User: The target is a PPOX class F420-dependent oxidoreductase from an Acidimicrobiia bacterium: MLTDKARRLAEGANYAVVSSVLPSGQPQSHVMWVDTDGSDILINTLEGRQKLKNMEANPLVTITIINGTDFFDWVEIRGRVTSIEDGEAATAHIDKLSEQYFGGPFGGPRSPRAILRIKPERIVEHEPG

The starting nanobody is: QVQLQESGGGLVQPGGSLRLSCAASGSTVSLFTMGWYRQDPGKGRELVALIDIFGGTDYAGSVKGRFTISRDNAKNTVYLEMSSLKPEDTAVYYCNADVTIEDEYREEFWGQGTQVTVSS

How does it sit?

Reply: Numbering each chain sequentially, binder V2, S27, L31, F32, V99 and E107 surround target F102. In CDR3, Y105 lies against a hydrophobic patch, while E102 and E104 pair with target R49 and K51. All structures and outcomes here are computed, not measured. Each mutant is made from, and compared with, the best design so far, called the reference.

User: Binder S27 touches target F102 and hydrogen-bonds to Y101's backbone; binder I101 contacts target Y15 and V31. Do S to V at position 27 and I to E at 101 strengthen or weaken the predicted complex?

Reply: They weaken it greatly, leaving no reliable pose. Losing a hydroxyl or putting charge against a hydrophobic surface could each be responsible.

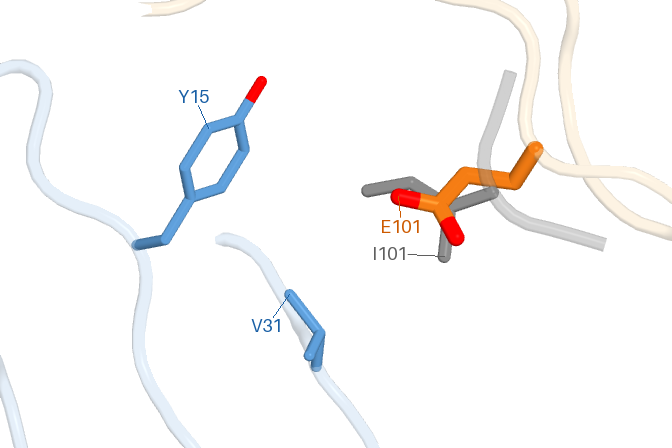
I to E at 101 on the earlier pose, with the old side chain gray, the new orange, and target Y15 and V31 blue. Here and below, any dashes link polar atoms that lie close in one sampled model; some don't hold up in repeat predictions, and the text doesn't count them.

User: Binder Y105 contacts target M32, W33, I94 and F106, and hydrogen-bonds to the W33 and N44 backbones. True or false: Y to I at position 105, with S to L at 27, strengthens predicted binding.

Reply: False; modelled binding is far weaker and the placement uncertain. Both substitutions remove hydroxyls, probably costing hydrogen bonds.

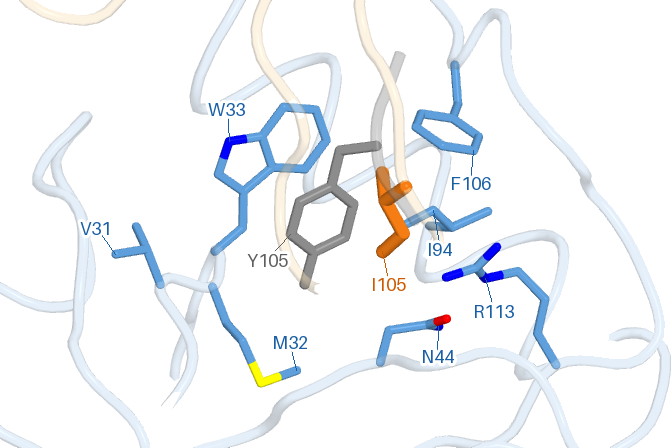
Y to I at 105, with target M32, W33 and F106.

User: Suppose S to W at position 27 is introduced alone, beside target Y101 and F102. What happens?

Reply: Predicted binding falls sharply, with no dependable pose. Tryptophan is probably too bulky for serine's niche.

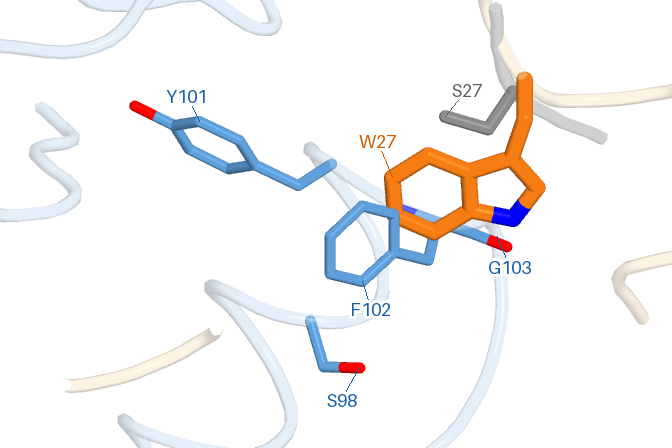
S to W at 27 on the earlier pose, with target Y101 and F102.

User: Does S to T at position 27, at that same contact, strengthen or weaken the modelled complex?

Reply: It weakens it, though less severely, and the pose is uncertain. Threonine keeps a hydroxyl, so its extra methyl may disturb a close fit.

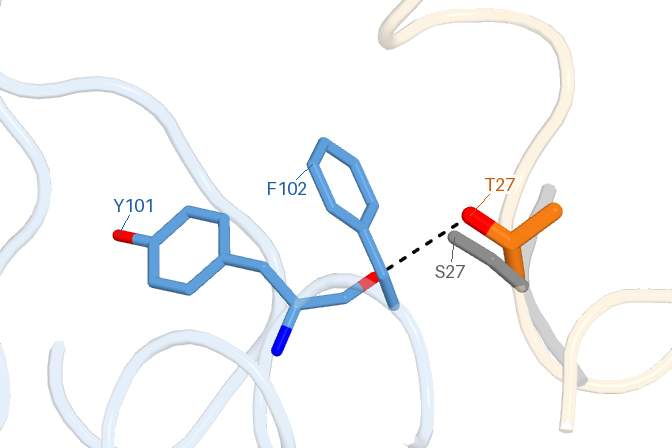
S to T at 27, with target Y101 and F102.

User: Binder G26 grazes target residues 101 to 103; binder L31 contacts target A13, Y15 and F102. True or false: G to N at position 26 with L to I at 31 strengthens predicted binding.

Reply: True, modelled binding improves, and this mutant becomes the reference. N26 forms a backbone-to-backbone hydrogen bond with target G103, while I31 keeps leucine's contacts and adds target Y101. Either may seat CDR1 better, although binder Y105 loses target N44 and I94.

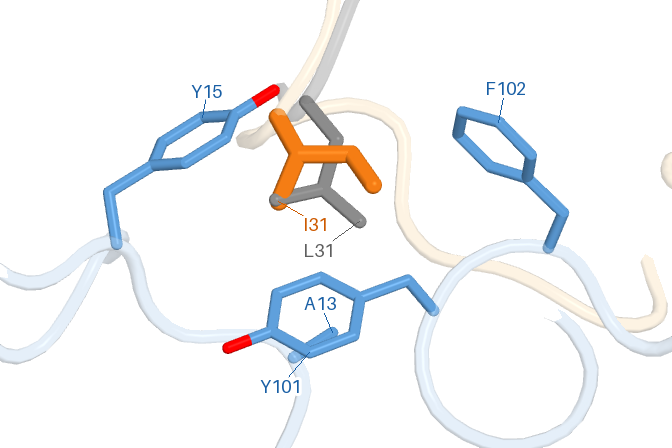
L to I at 31, with target A13, Y15, Y101 and F102.

User: Binder S30 brushes target G68 and T69; binder E102 now only skims target H30, R49 and K51. Suppose we introduce S to I at position 30 and E to Q at 102?

Reply: Binding is expected to weaken greatly, and no clear pose emerges. Those light contacts explain little, though losing negative charge near basic residues may matter.

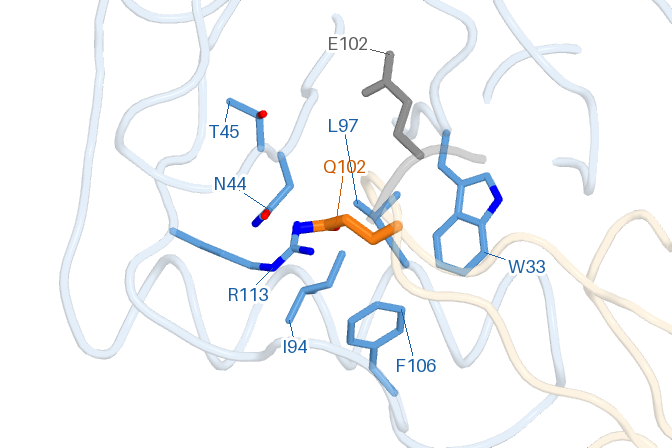
E to Q at 102 on the earlier pose, with target W33, T45 and R113.

User: Binder F109, like S27, rests on target F102. Do S to T at position 27, S to D at 30 and F to Y at 109 strengthen or weaken the predicted complex?

Reply: They weaken it greatly, leaving the pose unresolved. T27 is unfavorable alone and probably contributes; the other two effects cannot be separated.

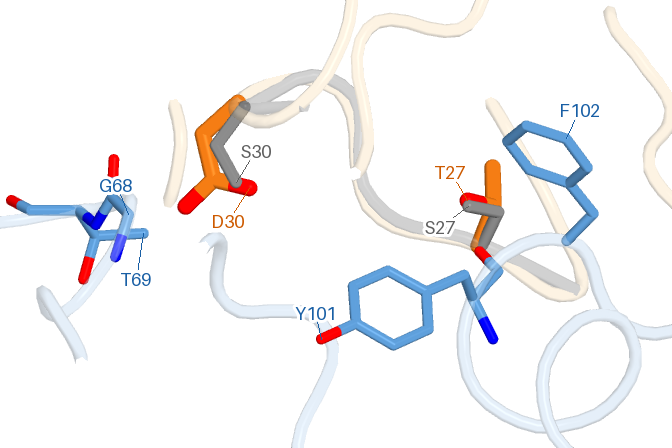
S to T at 27 and S to D at 30 on the earlier pose, with target G68, T69, Y101 and F102.

User: Binder T28 grazes target A13; binder E104 engages target T45, K51 and R113. True or false: T to P at position 28, S to N at 30 and E to D at 104 strengthen predicted binding.

Reply: True, computed binding improves, and all three enter the reference. P28 rests against target A13, N30 hydrogen-bonds to target G68's backbone, and the shorter D104 pairs with target R49 instead. Binder Y105 leaves target M32 and W33. Proline may also stiffen CDR1, but no substitution earns sole credit.

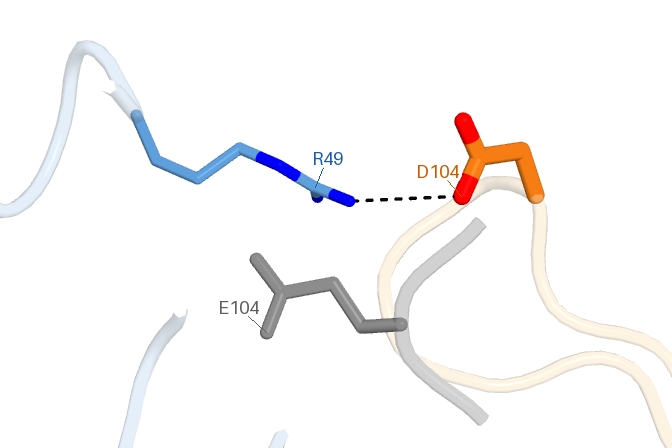
E to D at 104, with the old binder laid onto the new pose beside target R49.

User: Binder Y105 now lies along target F106, G107 and G108, hydrogen-bonding to both glycines. Suppose we introduce Y to D at position 105?

Reply: Predicted binding drops steeply, without a trustworthy pose. A short, charged side chain probably cannot replace the ring's broad packing.

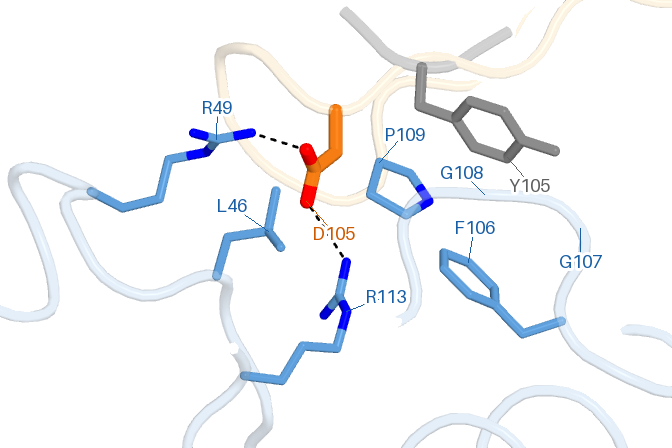
Y to D at 105, with target F106, G107 and G108.

User: Binder P28 contacts target A13; binder F54 leans on target F71, which binder I53 just brushes. Do P to S at position 28, I to M at 53 and F to A at 54 strengthen or weaken the modelled complex?

Reply: They weaken it greatly, and placement is uncertain. Lost nonpolar packing at 28 or 54 is a plausible cause.

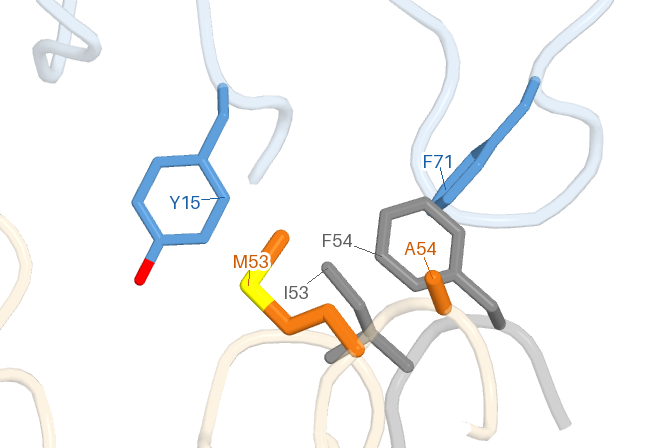
I to M at 53 and F to A at 54, with target Y15 and F71.

User: Binder N26 now only skims target F102 and G103; binder V99 contacts target F102. True or false: N to K at position 26 with V to F at 99 strengthens predicted binding.

Reply: False; modelled binding is far weaker. K26 stays peripheral, while F99 adds target W33. The pose shifts, and binder E102 loses a salt bridge to target R113. The larger ring may displace the binder despite gaining contact.

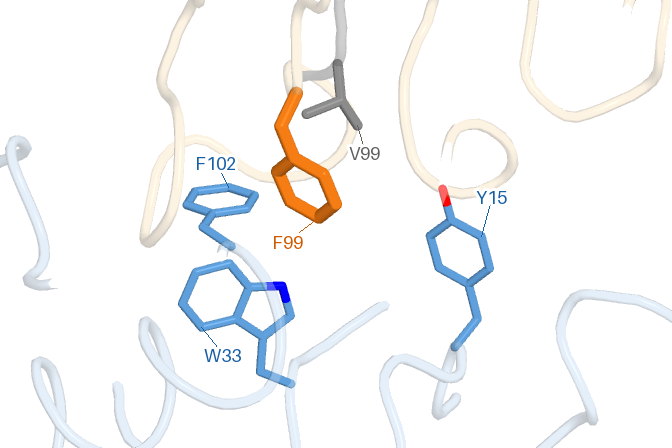
V to F at 99, with target Y15, W33 and F102.

User: Binder E102 and D104 pair with target R113 and R49, respectively. Suppose we introduce E to Y at position 102, D to S at 104 and I to V at 53?

Reply: Expected binding is much weaker, with no settled pose. Removing two acids facing a basic patch is the likeliest reason.

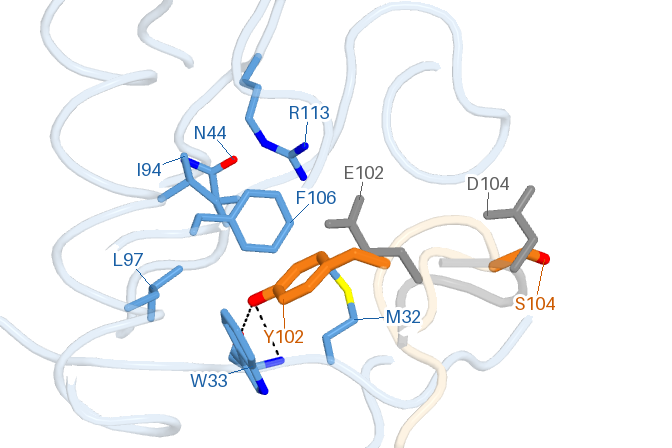
E to Y at 102 and D to S at 104, with target W33, F106 and R113.

User: Binder I31 fits among target A13, Y15, Y101 and F102, and binder F32 also touches the last. Do I to F at position 31, F to Y at 32 and I to L at 53 strengthen or weaken the predicted complex?

Reply: They weaken it greatly, and the new contacts are uncertain. Added bulk may crowd target F102.

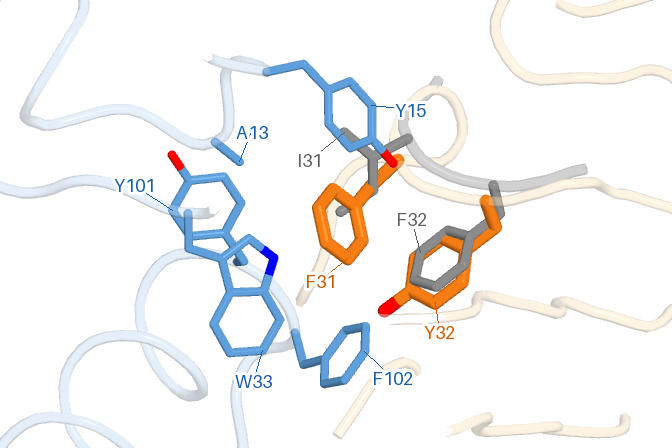
I to F at 31 and F to Y at 32, with target Y15, Y101 and F102.

User: True or false: P to Y at position 28, where proline meets target A13, strengthens predicted binding.

Reply: False; computed binding is far weaker. Y28 finds no consistent contact, suggesting that proline's compact shape or backbone restraint suits this spot.

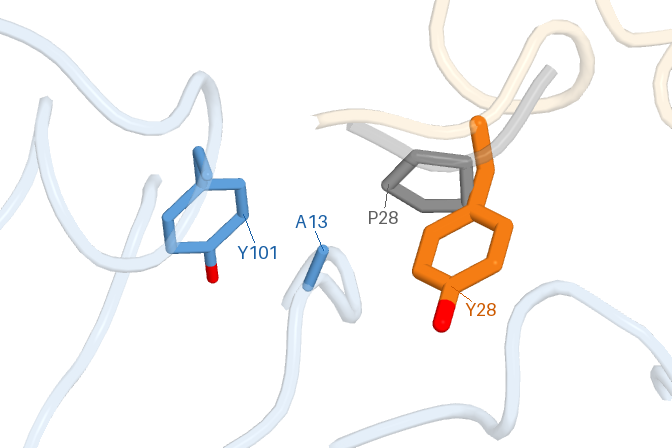
P to Y at 28, with target A13 and Y101.

User: Binder E107 lies against target F102. Suppose we introduce E to G at position 107?

Reply: Binding is predicted to improve, making this the reference. The glycine hardly reaches target F102, and the pose shifts: binder I53 and I101 gain target Y15, and binder D104 hydrogen-bonds to target T45. Some contacts disappear, including binder E102's bridge to target R113. Glycine may let CDR3 resettle, or remove an awkward charge beside an aromatic ring.

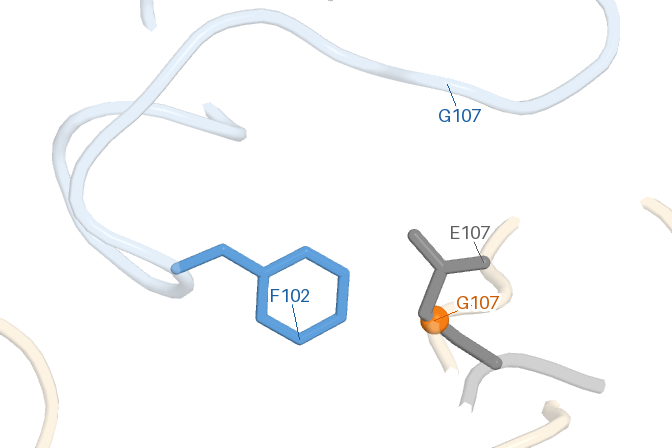
E to G at binder position 107, with target F102 and G107.

User: Binder N30 hydrogen-bonds to target G68; binder I31 still contacts target A13, Y15, Y101 and F102. Do N to S at position 30 and I to L at 31 strengthen or weaken the modelled complex?

Reply: They weaken it. S30 loses the hydrogen bond, L31 loses target F102, and binder I53 leaves target Y15. Asparagine's reach, isoleucine's shape or both probably help.

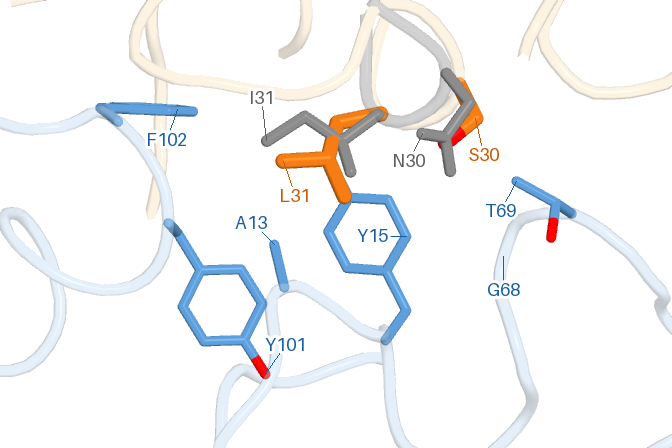
N to S at 30 and I to L at 31, with target Y15, G68 and F102.

User: Which design is best overall?

Reply: With predicted binding far better than at the start, it is: QVQLQESGGGLVQPGGSLRLSCAASNSPVNIFTMGWYRQDPGKGRELVALIDIFGGTDYAGSVKGRFTISRDNAKNTVYLEMSSLKPEDTAVYYCNADVTIEDDYRGEFWGQGTQVTVSS

It carries G to N at position 26, T to P at 28, S to N at 30, L to I at 31, E to D at 104 and E to G at 107.

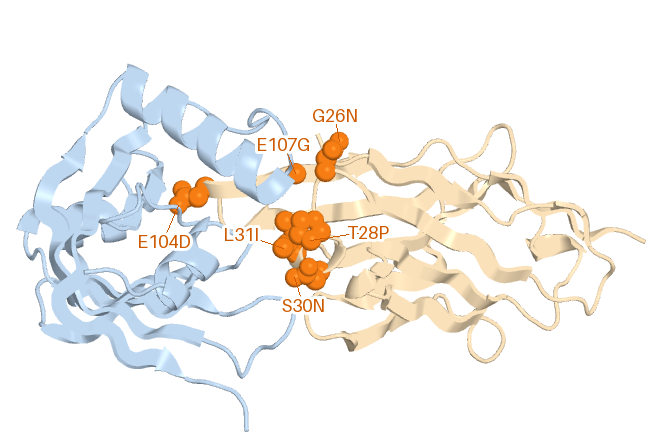
The final complex, with the target pale blue, the binder pale orange and changed side chains as orange spheres.

User: What does this target want from a binder?

Reply: The predictions favor close hydrophobic packing around target F102 and Y15, supplied by binder I31, F32, I53, V99, I101 and F109. In CDR1 they favor a small hydroxyl-bearing serine at 27, a compact proline at 28 and a hydrogen-bonding asparagine at 30. Elsewhere they favor aromatic rings at 54 and 105, facing target F71 and the M32 and W33 patch, acids at 102 to 104 facing target R49 and K51, and glycine at 107.

They disfavor enlarging 27, a bulky ring at 28 and aspartate at 105. Crowding 31 or 99, trimming 54 and neutralizing the acids at 102 and 104 also look unfavorable, though that evidence comes only from combined substitutions.